Side-chain recognition between a minibinder and a bacterial aspartyl protease

The surface covered by the binder lay toward the C-terminus of its target, a bacterial aspartyl protease. It comprised a short strand, proline-containing loops and a helix, with exposed hydrophobic side chains bordered by charged ones. The binder was a helical protein of 87 residues.

Target sequence: MGLPKVEAEVANPFDRERRKTLRFLVDSGAVCTAIPARELQRLGIEPTGQRTFFLANGQPVKRKLGEARITFEGHSATCVVLFGKAGDSTLLGVTTLENLGLIFDPLRQKILPPPMLLAEARRLFAERP

Starting binder sequence: SKREKENGLELVDILEEILKFVDANVPGARIPVNNLIAYSLQAAADGNAKDLIAYLRFLLGVMRKYGVDPRLIRKLQRFKDKIKRQQ

Here is the predicted structure of the unmutated complex.
Amino acid sequence: MGLPKVEAEVANPFDRERRKTLRFLVDSGAVCTAIPARELQRLGIEPTGQRTFFLANGQPVKRKLGEARITFEGHSATCVVLFGKAGDSTLLGVTTLENLGLIFDPLRQKILPPPMLLAEARRLFAERP
Amino acid sequence: SKREKENGLELVDILEEILKFVDANVPGARIPVNNLIAYSLQAAADGNAKDLIAYLRFLLGVMRKYGVDPRLIRKLQRFKDKIKRQQ
């Protein structure tokens, strides 16, 4: 069960001319988007923080954080991203999808706008003939 | 149909209980649960029982992974089984 790949544009939020389209693995198990550090550096995106993660064996791993503008199929948002080390995958995480107003459909393996909101659903079903 | 309307309203009730539980007790599950709720409701609104059953299976998996209240898991499981029998 391979993860789907999508293309999305990554830009410096303070200099939108500095941008590049990257290929991401869509990983609904990953909270935060991860981008290779050299790509973020080339875009002039500097770290603004750090986060500790734990590997399956309990070992801590620290990654720097930054902010990038992500554009996917016309949807854009400034998102927190992790600076990935050499060999790390380029991952599109769930918080970026939420910032874009999109969700991953695991059945169809696609990123789409939310099809129905729970807040509206009762009215829609009650109005059915 | 009347059956589809009744099933949809029942589904809304169950999903509201699940989201309320997740918000209060398991906030780490909120995103995957809310996403699967949205697709489940759309499949139900489309009358697409096959897709509905599949999305509910994914949702049950997430609920078990995050330790959602077993009473809610059973309630959703029984709803899914009912939809499957109606096919």

All structures were computed rather than measured, as was every judgment that binding rose, fell or held.

At the outset, the binder's first helix lay against target Leu118, Ala121, Arg122 and Phe125. Its second helix ran from target Ile103 past Pro115 and Met116 to Arg128, and its third covered Asp105 through Arg108. Each variant was built on, and compared with, the baseline, meaning the best design up to that point. Substitutions below always refer to the binder.

The first variant combined Leu41→Met and Gln42→Leu in the second helix. Leu41 had nestled against target Met116, Leu118 and Ala121, and Gln42 against Pro115 and Met116. Given these substitutions, the binder was expected to bind the target worse. Met41 kept the same partners, but Leu42 lost Met116. That loss, or the greater flexibility of methionine, may have been responsible.

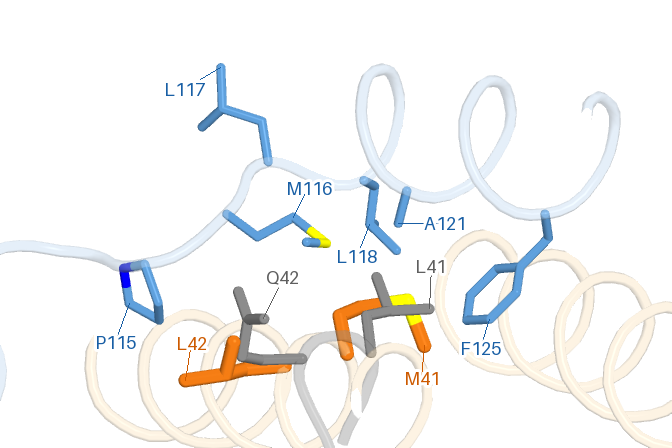
Leu41→Met and Gln42→Leu near target Pro115, Met116, Leu118 and Ala121, with old side chains in gray, new ones in orange and target residues in blue. Here and below, any dashes link polar atoms that lie close in one sampled model; the discussion ignores those that don't recur across predictions.

Gly8→Val, in the first helix, was paired with Phe58→Tyr, in the third. Gly8 had only grazed target Phe125, while Phe58 rested on Pro106 and Leu107. Judged against the baseline, the variant's predicted hold was far looser. No reliable bound arrangement emerged, so contacts could not be assessed. A branched valine may have been hard to fit where there had been no side chain.

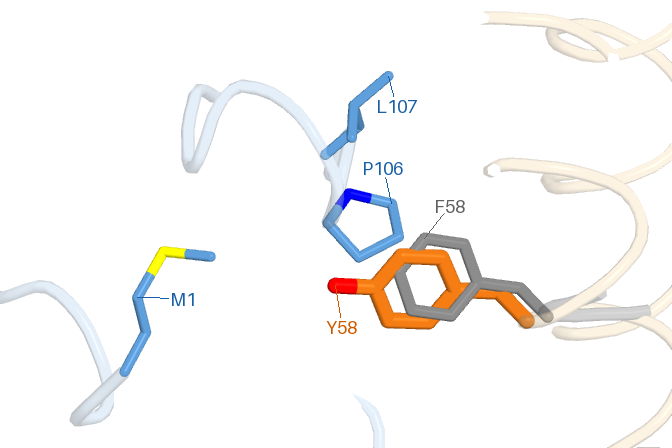
Phe58→Tyr beside target Pro106 and Leu107.

Phe58→Tyr was next combined with Ala44→Met, at a second-helix position that touched target Phe125. Computed binding deteriorated versus the baseline. Met44 still met Phe125, and Tyr58 still met Pro106 and Leu107, so the contacts offered no explanation.

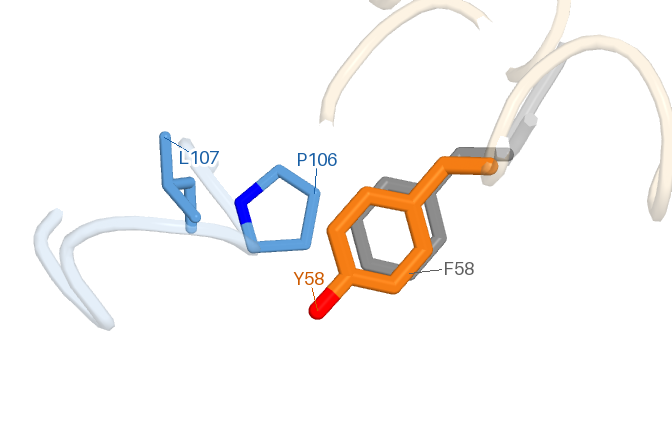
Phe58→Tyr with target Pro106 and Leu107.

Another variant carried Ala38→Trp and Asp51→Glu. Ala38 had sat against target Pro115, and Asp51, in the third helix, had touched Leu107 and formed a salt bridge with Arg108. The prediction was a worse binder, and its placement on the target was uncertain. Glutamate preserved the charge at 51, so the more likely difficulty was a large indole ring in a space previously filled by a methyl group.

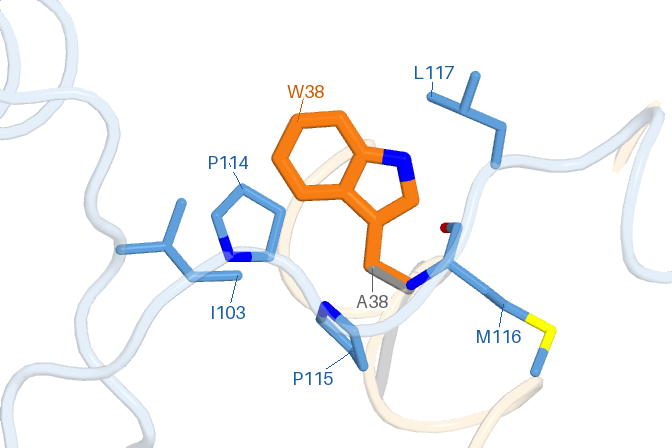
Ala38→Trp near target Pro114, Pro115 and Met116.

Ala38→Phe was tested with Tyr55→Lys. Ala38 adjoined target Pro115, while Tyr55, in the third helix, hydrogen-bonded to Asp105 and lay against both it and Leu107. With this pair, the binder was expected to bind far worse, and the model found no dependable placement. Crowding at 38 and loss of the ring at 55 were both plausible causes, even though lysine could in principle pair with an aspartate.

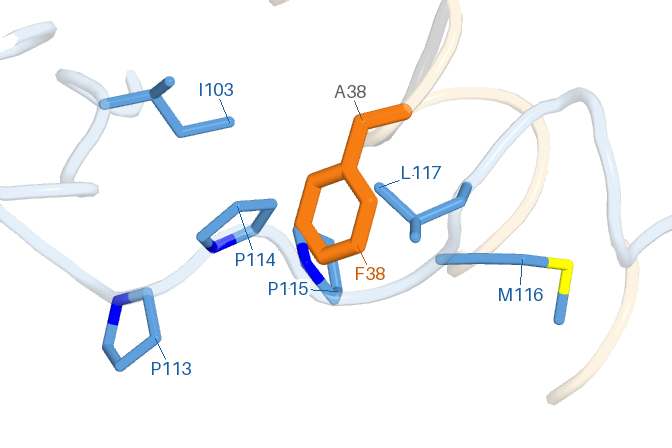
Ala38→Phe near target Pro114, Pro115 and Met116, with the variant laid onto the earlier design's pose.

Glu4→Gln and Asp46→His altered residues of the first and second helices that made only glancing contact with target Arg128. Compared with the baseline, the modelled hold was looser. Both new residues remained at the fringe of Arg128. Removing two negative charges near an arginine may have weakened an attraction that does not require close contact.

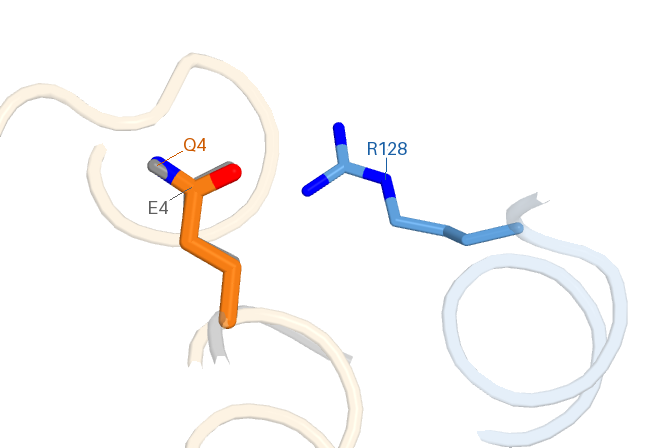
Glu4→Gln beside target Arg128.

Asn35→Gln and Phe58→Leu followed. Asn35, in the second helix, had touched target Ile103, and Phe58 had spanned Pro106 and Leu107. Predicted binding fell below that of the baseline. Gln35 retained Ile103, but Leu58 reached only Leu107. Aromatic faces pack well against proline rings, and losing that pairing was a reasonable, though unisolated, cause.

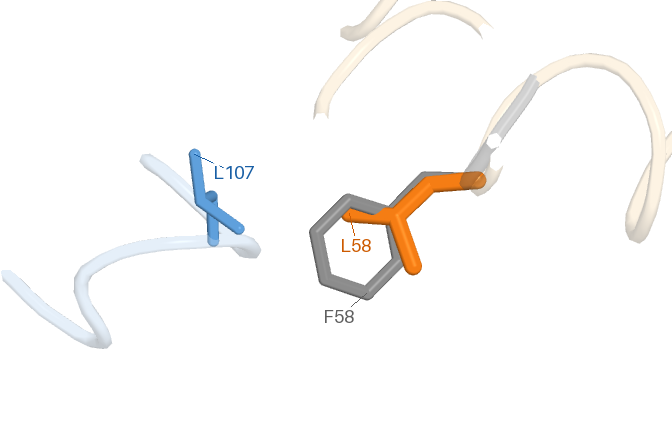
Phe58→Leu beside target Leu107, with the old binder laid onto the new pose.

Ala38→Asp and Tyr55→Phe changed the residue next to target Pro115 and the one hydrogen-bonded to Asp105. The result was predicted to be a much worse binder, with no trustworthy model of the complex. Phenylalanine lacks the hydroxyl needed for that bond, and aspartate may have been costly to shield from water beside a proline.

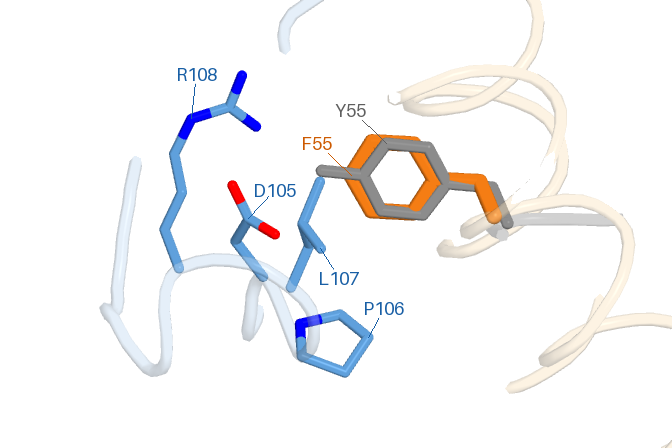
Tyr55→Phe near target Asp105, Pro106, Leu107 and Arg108.

Ala38→Ser was joined by Ala45→Phe, also in the second helix. Ala38 had touched target Pro115, while Ala45 had touched Met116 and Phe125 and hydrogen-bonded through its backbone to Arg128. So substituted, the binder was expected to bind better, and the variant became the baseline. Ser38 kept Pro115 and added a hydrogen bond to the backbone of Met116. Phe45 kept the alanine's contacts and also reached Leu124. Elsewhere, binder Lys5 gained target Phe125 and binder Leu9 lost Ala126. Either the small hydrogen-bonding side chain or the fuller coverage of a hydrophobic patch could have supplied the gain.

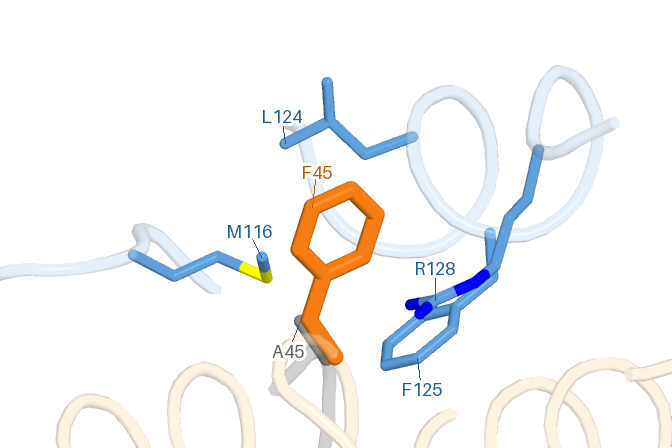
Ala45→Phe among target Met116, Leu124, Phe125 and Arg128.

The next variant held Ala44→Tyr and Asp51→Ser. Ala44 had met target Phe125, and Asp51 had met Leu107 and paired with Arg108. Against the new baseline, its predicted hold was looser. Ser51 lost the salt bridge and scarcely reached Leu107. Tyr44 stayed on Phe125, which gained binder Leu41 but lost Lys5 and Leu9. The missing charge pair and the rearranged packing may both have counted.

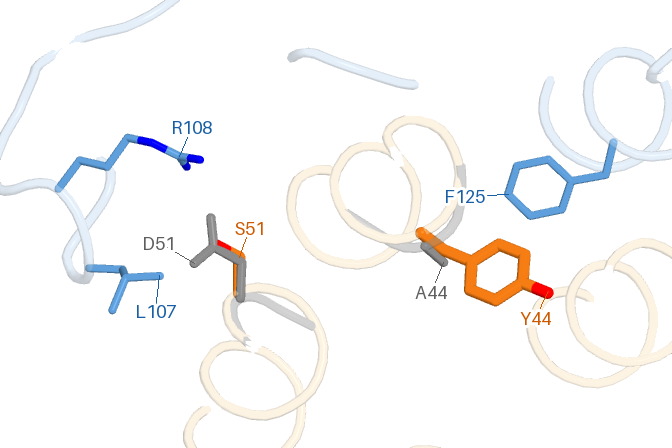
Ala44→Tyr and Asp51→Ser with target Leu107, Arg108 and Phe125.

Gln42→Pro and Ala44→Met replaced residues lying against target Pro115 and Phe125, respectively. Computed binding deteriorated sharply, and the bound position could not be established. Proline lacks the amide hydrogen that sustains a helix, so it probably disturbed the second helix in the middle of the interface.

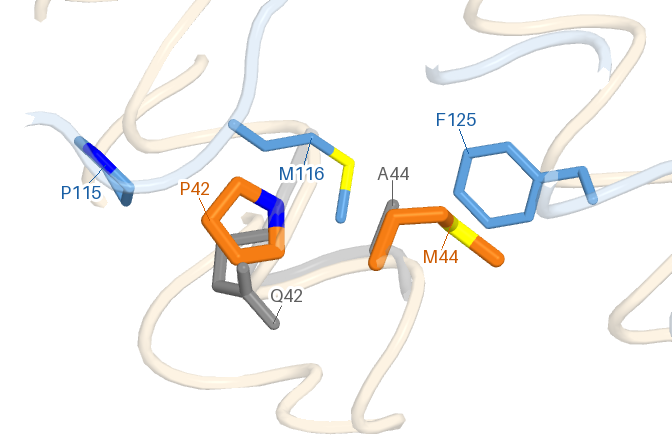
Gln42→Pro and Ala44→Met near target Pro115, Met116 and Phe125.

Tyr39→Arg and Tyr55→Gln exchanged two aromatic residues. Tyr39, in the second helix, had covered target Ile103, Asp105 and Pro115, and Tyr55 had engaged Asp105 and Leu107. The prediction was a far worse binder. Arg39 kept only Ile103, and Gln55 lost the hydrogen bond and merely brushed its partners. Binder Leu36 and Phe58 also left target Pro106, and Asp51 left Leu107. The flexible polar replacements apparently could not keep this loop seated.

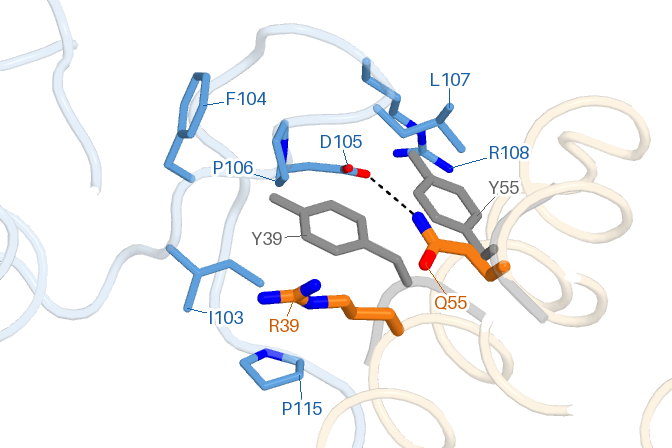
Tyr39→Arg and Tyr55→Gln around target Ile103, Asp105, Leu107 and Pro115.

Tyr39→Leu was then paired with Phe58→Tyr, at the positions facing target Ile103, Asp105 and Pro115, and Pro106 and Leu107, respectively. With these changes, the binder was expected to bind far better, and both entered the baseline. Each new residue kept its predecessor's partners, and binder Arg30 gained a salt bridge with target Glu98. The compact leucine may have let the helix settle more favorably. Tyr58 had appeared in two poorer variants, which pointed toward Leu39, but the partner substitutions and baseline had differed, so the credit remained undivided.

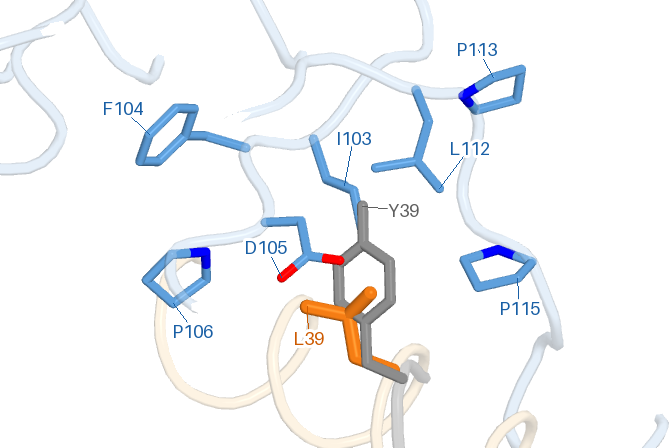
Tyr39→Leu near target Ile103, Asp105 and Pro115.

Leu39→Phe and Ala44→Arg came next. Leu39 had lain against target Ile103, Asp105 and Pro115, and Ala44 against Phe125. Relative to the baseline, the modelled hold was looser. Phe39 added Phe104 and Leu112, and Arg44 stayed on Phe125. However, binder Glu4 lost a salt bridge to target Arg128, and Lys5 traded its packing on Phe125 and Ala126 for a hydrogen bond to the Arg128 backbone. Wider contact at one site evidently did not ensure a better fit overall.

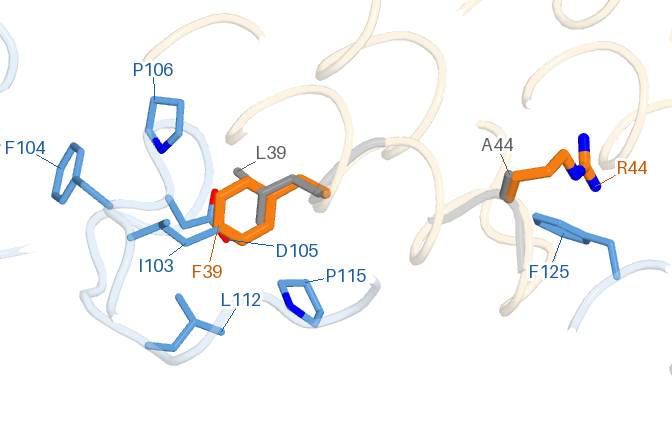
Leu39→Phe and Ala44→Arg with target Ile103, Phe104, Leu112, Pro115 and Phe125.

Leu36→Lys and Ser38→Asp placed charges in the second helix, where Leu36 had touched target Pro106 and Ser38 had hydrogen-bonded to the Met116 backbone. Predicted binding declined versus the baseline. Lys36 retained Pro106, and Asp38 lay against Pro115 and Met116 without the hydrogen bond. Binder Leu39 lost Pro115, and the Arg30 bridge to target Glu98 disappeared. As with the earlier aspartate at 38, a charge seemed ill suited to this largely nonpolar loop.

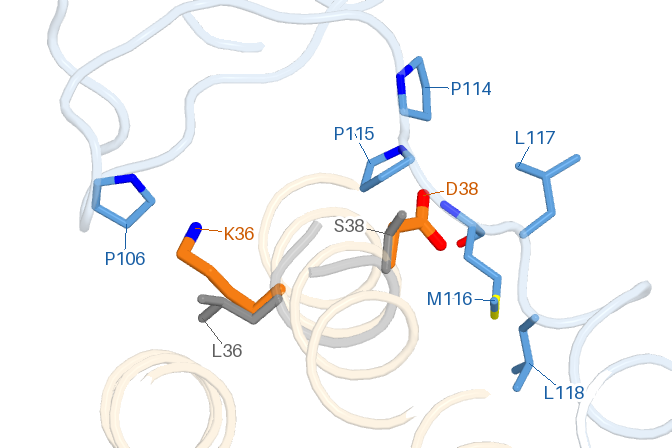
Ser38→Asp and Leu36→Lys near target Pro106, Pro115 and Met116.

Gln42→Glu and Ala44→Met revisited the positions facing target Pro115 and Phe125. No appreciable change in binding was predicted, and the baseline was kept. Both contacts survived, although the salt bridges from binder Glu4 to target Arg128 and from Arg30 to Glu98 did not. This suggested that those bridges were dispensable and that methionine at 44 could be tolerated.

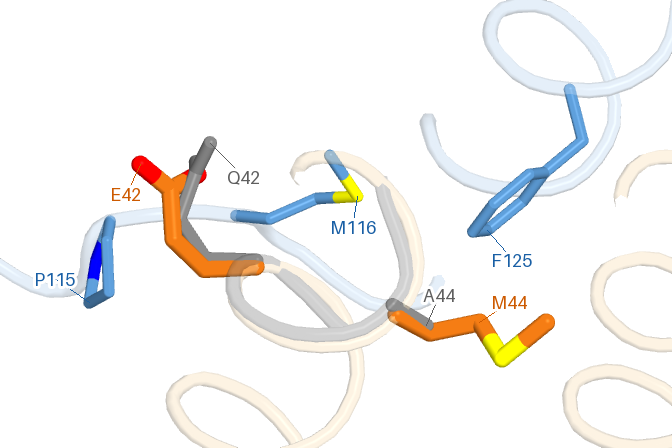
Gln42→Glu and Ala44→Met beside target Pro115, Met116 and Phe125.

Leu9→Ile and Leu39→Met preserved hydrophobic character at two sites. Leu9, in the first helix, had touched target Arg122 and Phe125, and Leu39 had touched Ile103, Asp105 and Pro115. Given this pair, the binder was expected to bind worse. All those contacts remained and Met39 added Pro106, leaving the decline unexplained. Isoleucine's lower helix propensity or methionine's flexibility might have contributed.

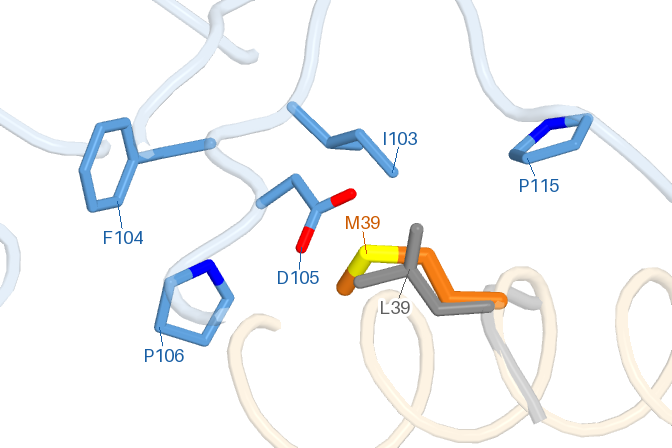
Leu39→Met among target Ile103, Asp105, Pro106 and Pro115.

Leu19→Lys was combined with Arg78→Glu. Leu19, in the first helix, had rested on target Leu118, whereas Arg78, in the fourth, had no lasting target contact. Judged against the baseline, the predicted hold was firmer, and both substitutions were retained. Lys19 still met Leu118, Glu78 remained out of contact, and binder Ile31 gained target Thr95. Lysine can pack with its hydrocarbon stem while leaving its charge in water, but the contacts did not reveal which substitution helped.

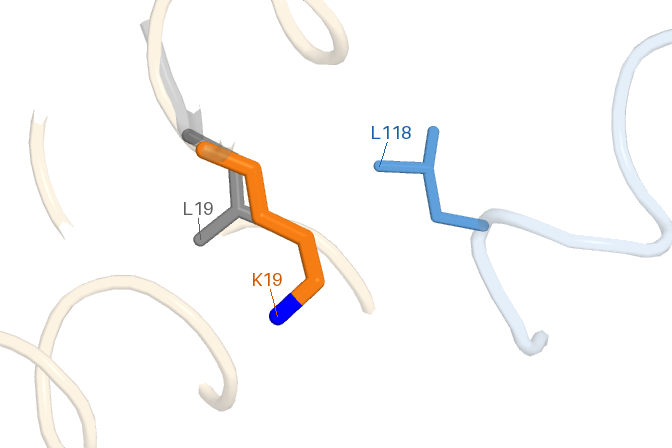
Leu19→Lys beside target Leu118.

That variant was the best overall. It carried Leu19→Lys, Ala38→Ser, Tyr39→Leu, Ala45→Phe, Phe58→Tyr and Arg78→Glu, had a confidently modelled interface, and was predicted to bind far better than the starting design.

Final binder sequence: SKREKENGLELVDILEEIKKFVDANVPGARIPVNNLISLSLQAAFDGNAKDLIAYLRYLLGVMRKYGVDPRLIRKLQEFKDKIKRQQ

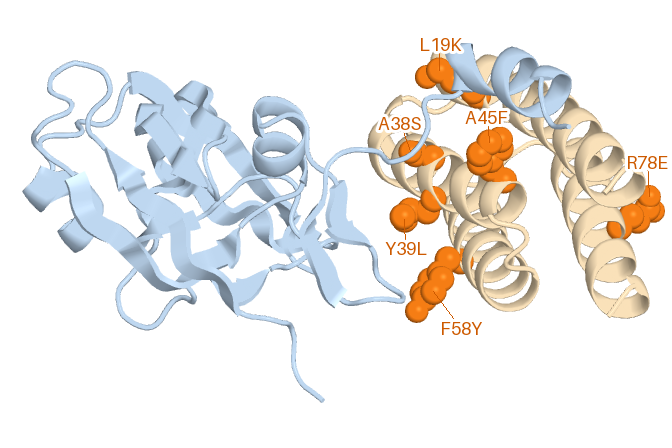
The final complex, with the target in pale blue, the binder in pale orange and side chains differing from the start as orange spheres.

Because substitutions came in pairs, preferences at single positions remained inferences. Along the target helix, the predictions favored nonpolar packing from binder Leu9, Val12, Leu41 and Phe45 over the patch formed by Met116, Leu118, Ala121, Leu124 and Phe125. Binder Asp13 and Glu16, never varied, paired with target Arg122, and Lys19 lay against Leu118. At the center, the predictions favored a small hydrogen-bonding residue at 38, facing the Met116 backbone, and a compact aliphatic one at 39, between target Ile103 and Pro115. Glutamine or glutamate served at 42, and nothing tried at 44 improved on alanine. Over the target loop from Asp105 to Arg108, they favored aspartate at 51 for the salt bridge, tyrosine at 55 for packing and hydrogen bonding, and an aromatic ring at 58 against Pro106.

The predictions disfavored bulk or negative charge at 38, proline within the second helix, replacement of Tyr55, and removal of the acidic residues near target Arg108 and Arg128. Larger side chains were no general remedy, since even those that reached additional target residues could belong to variants with weaker predicted binding.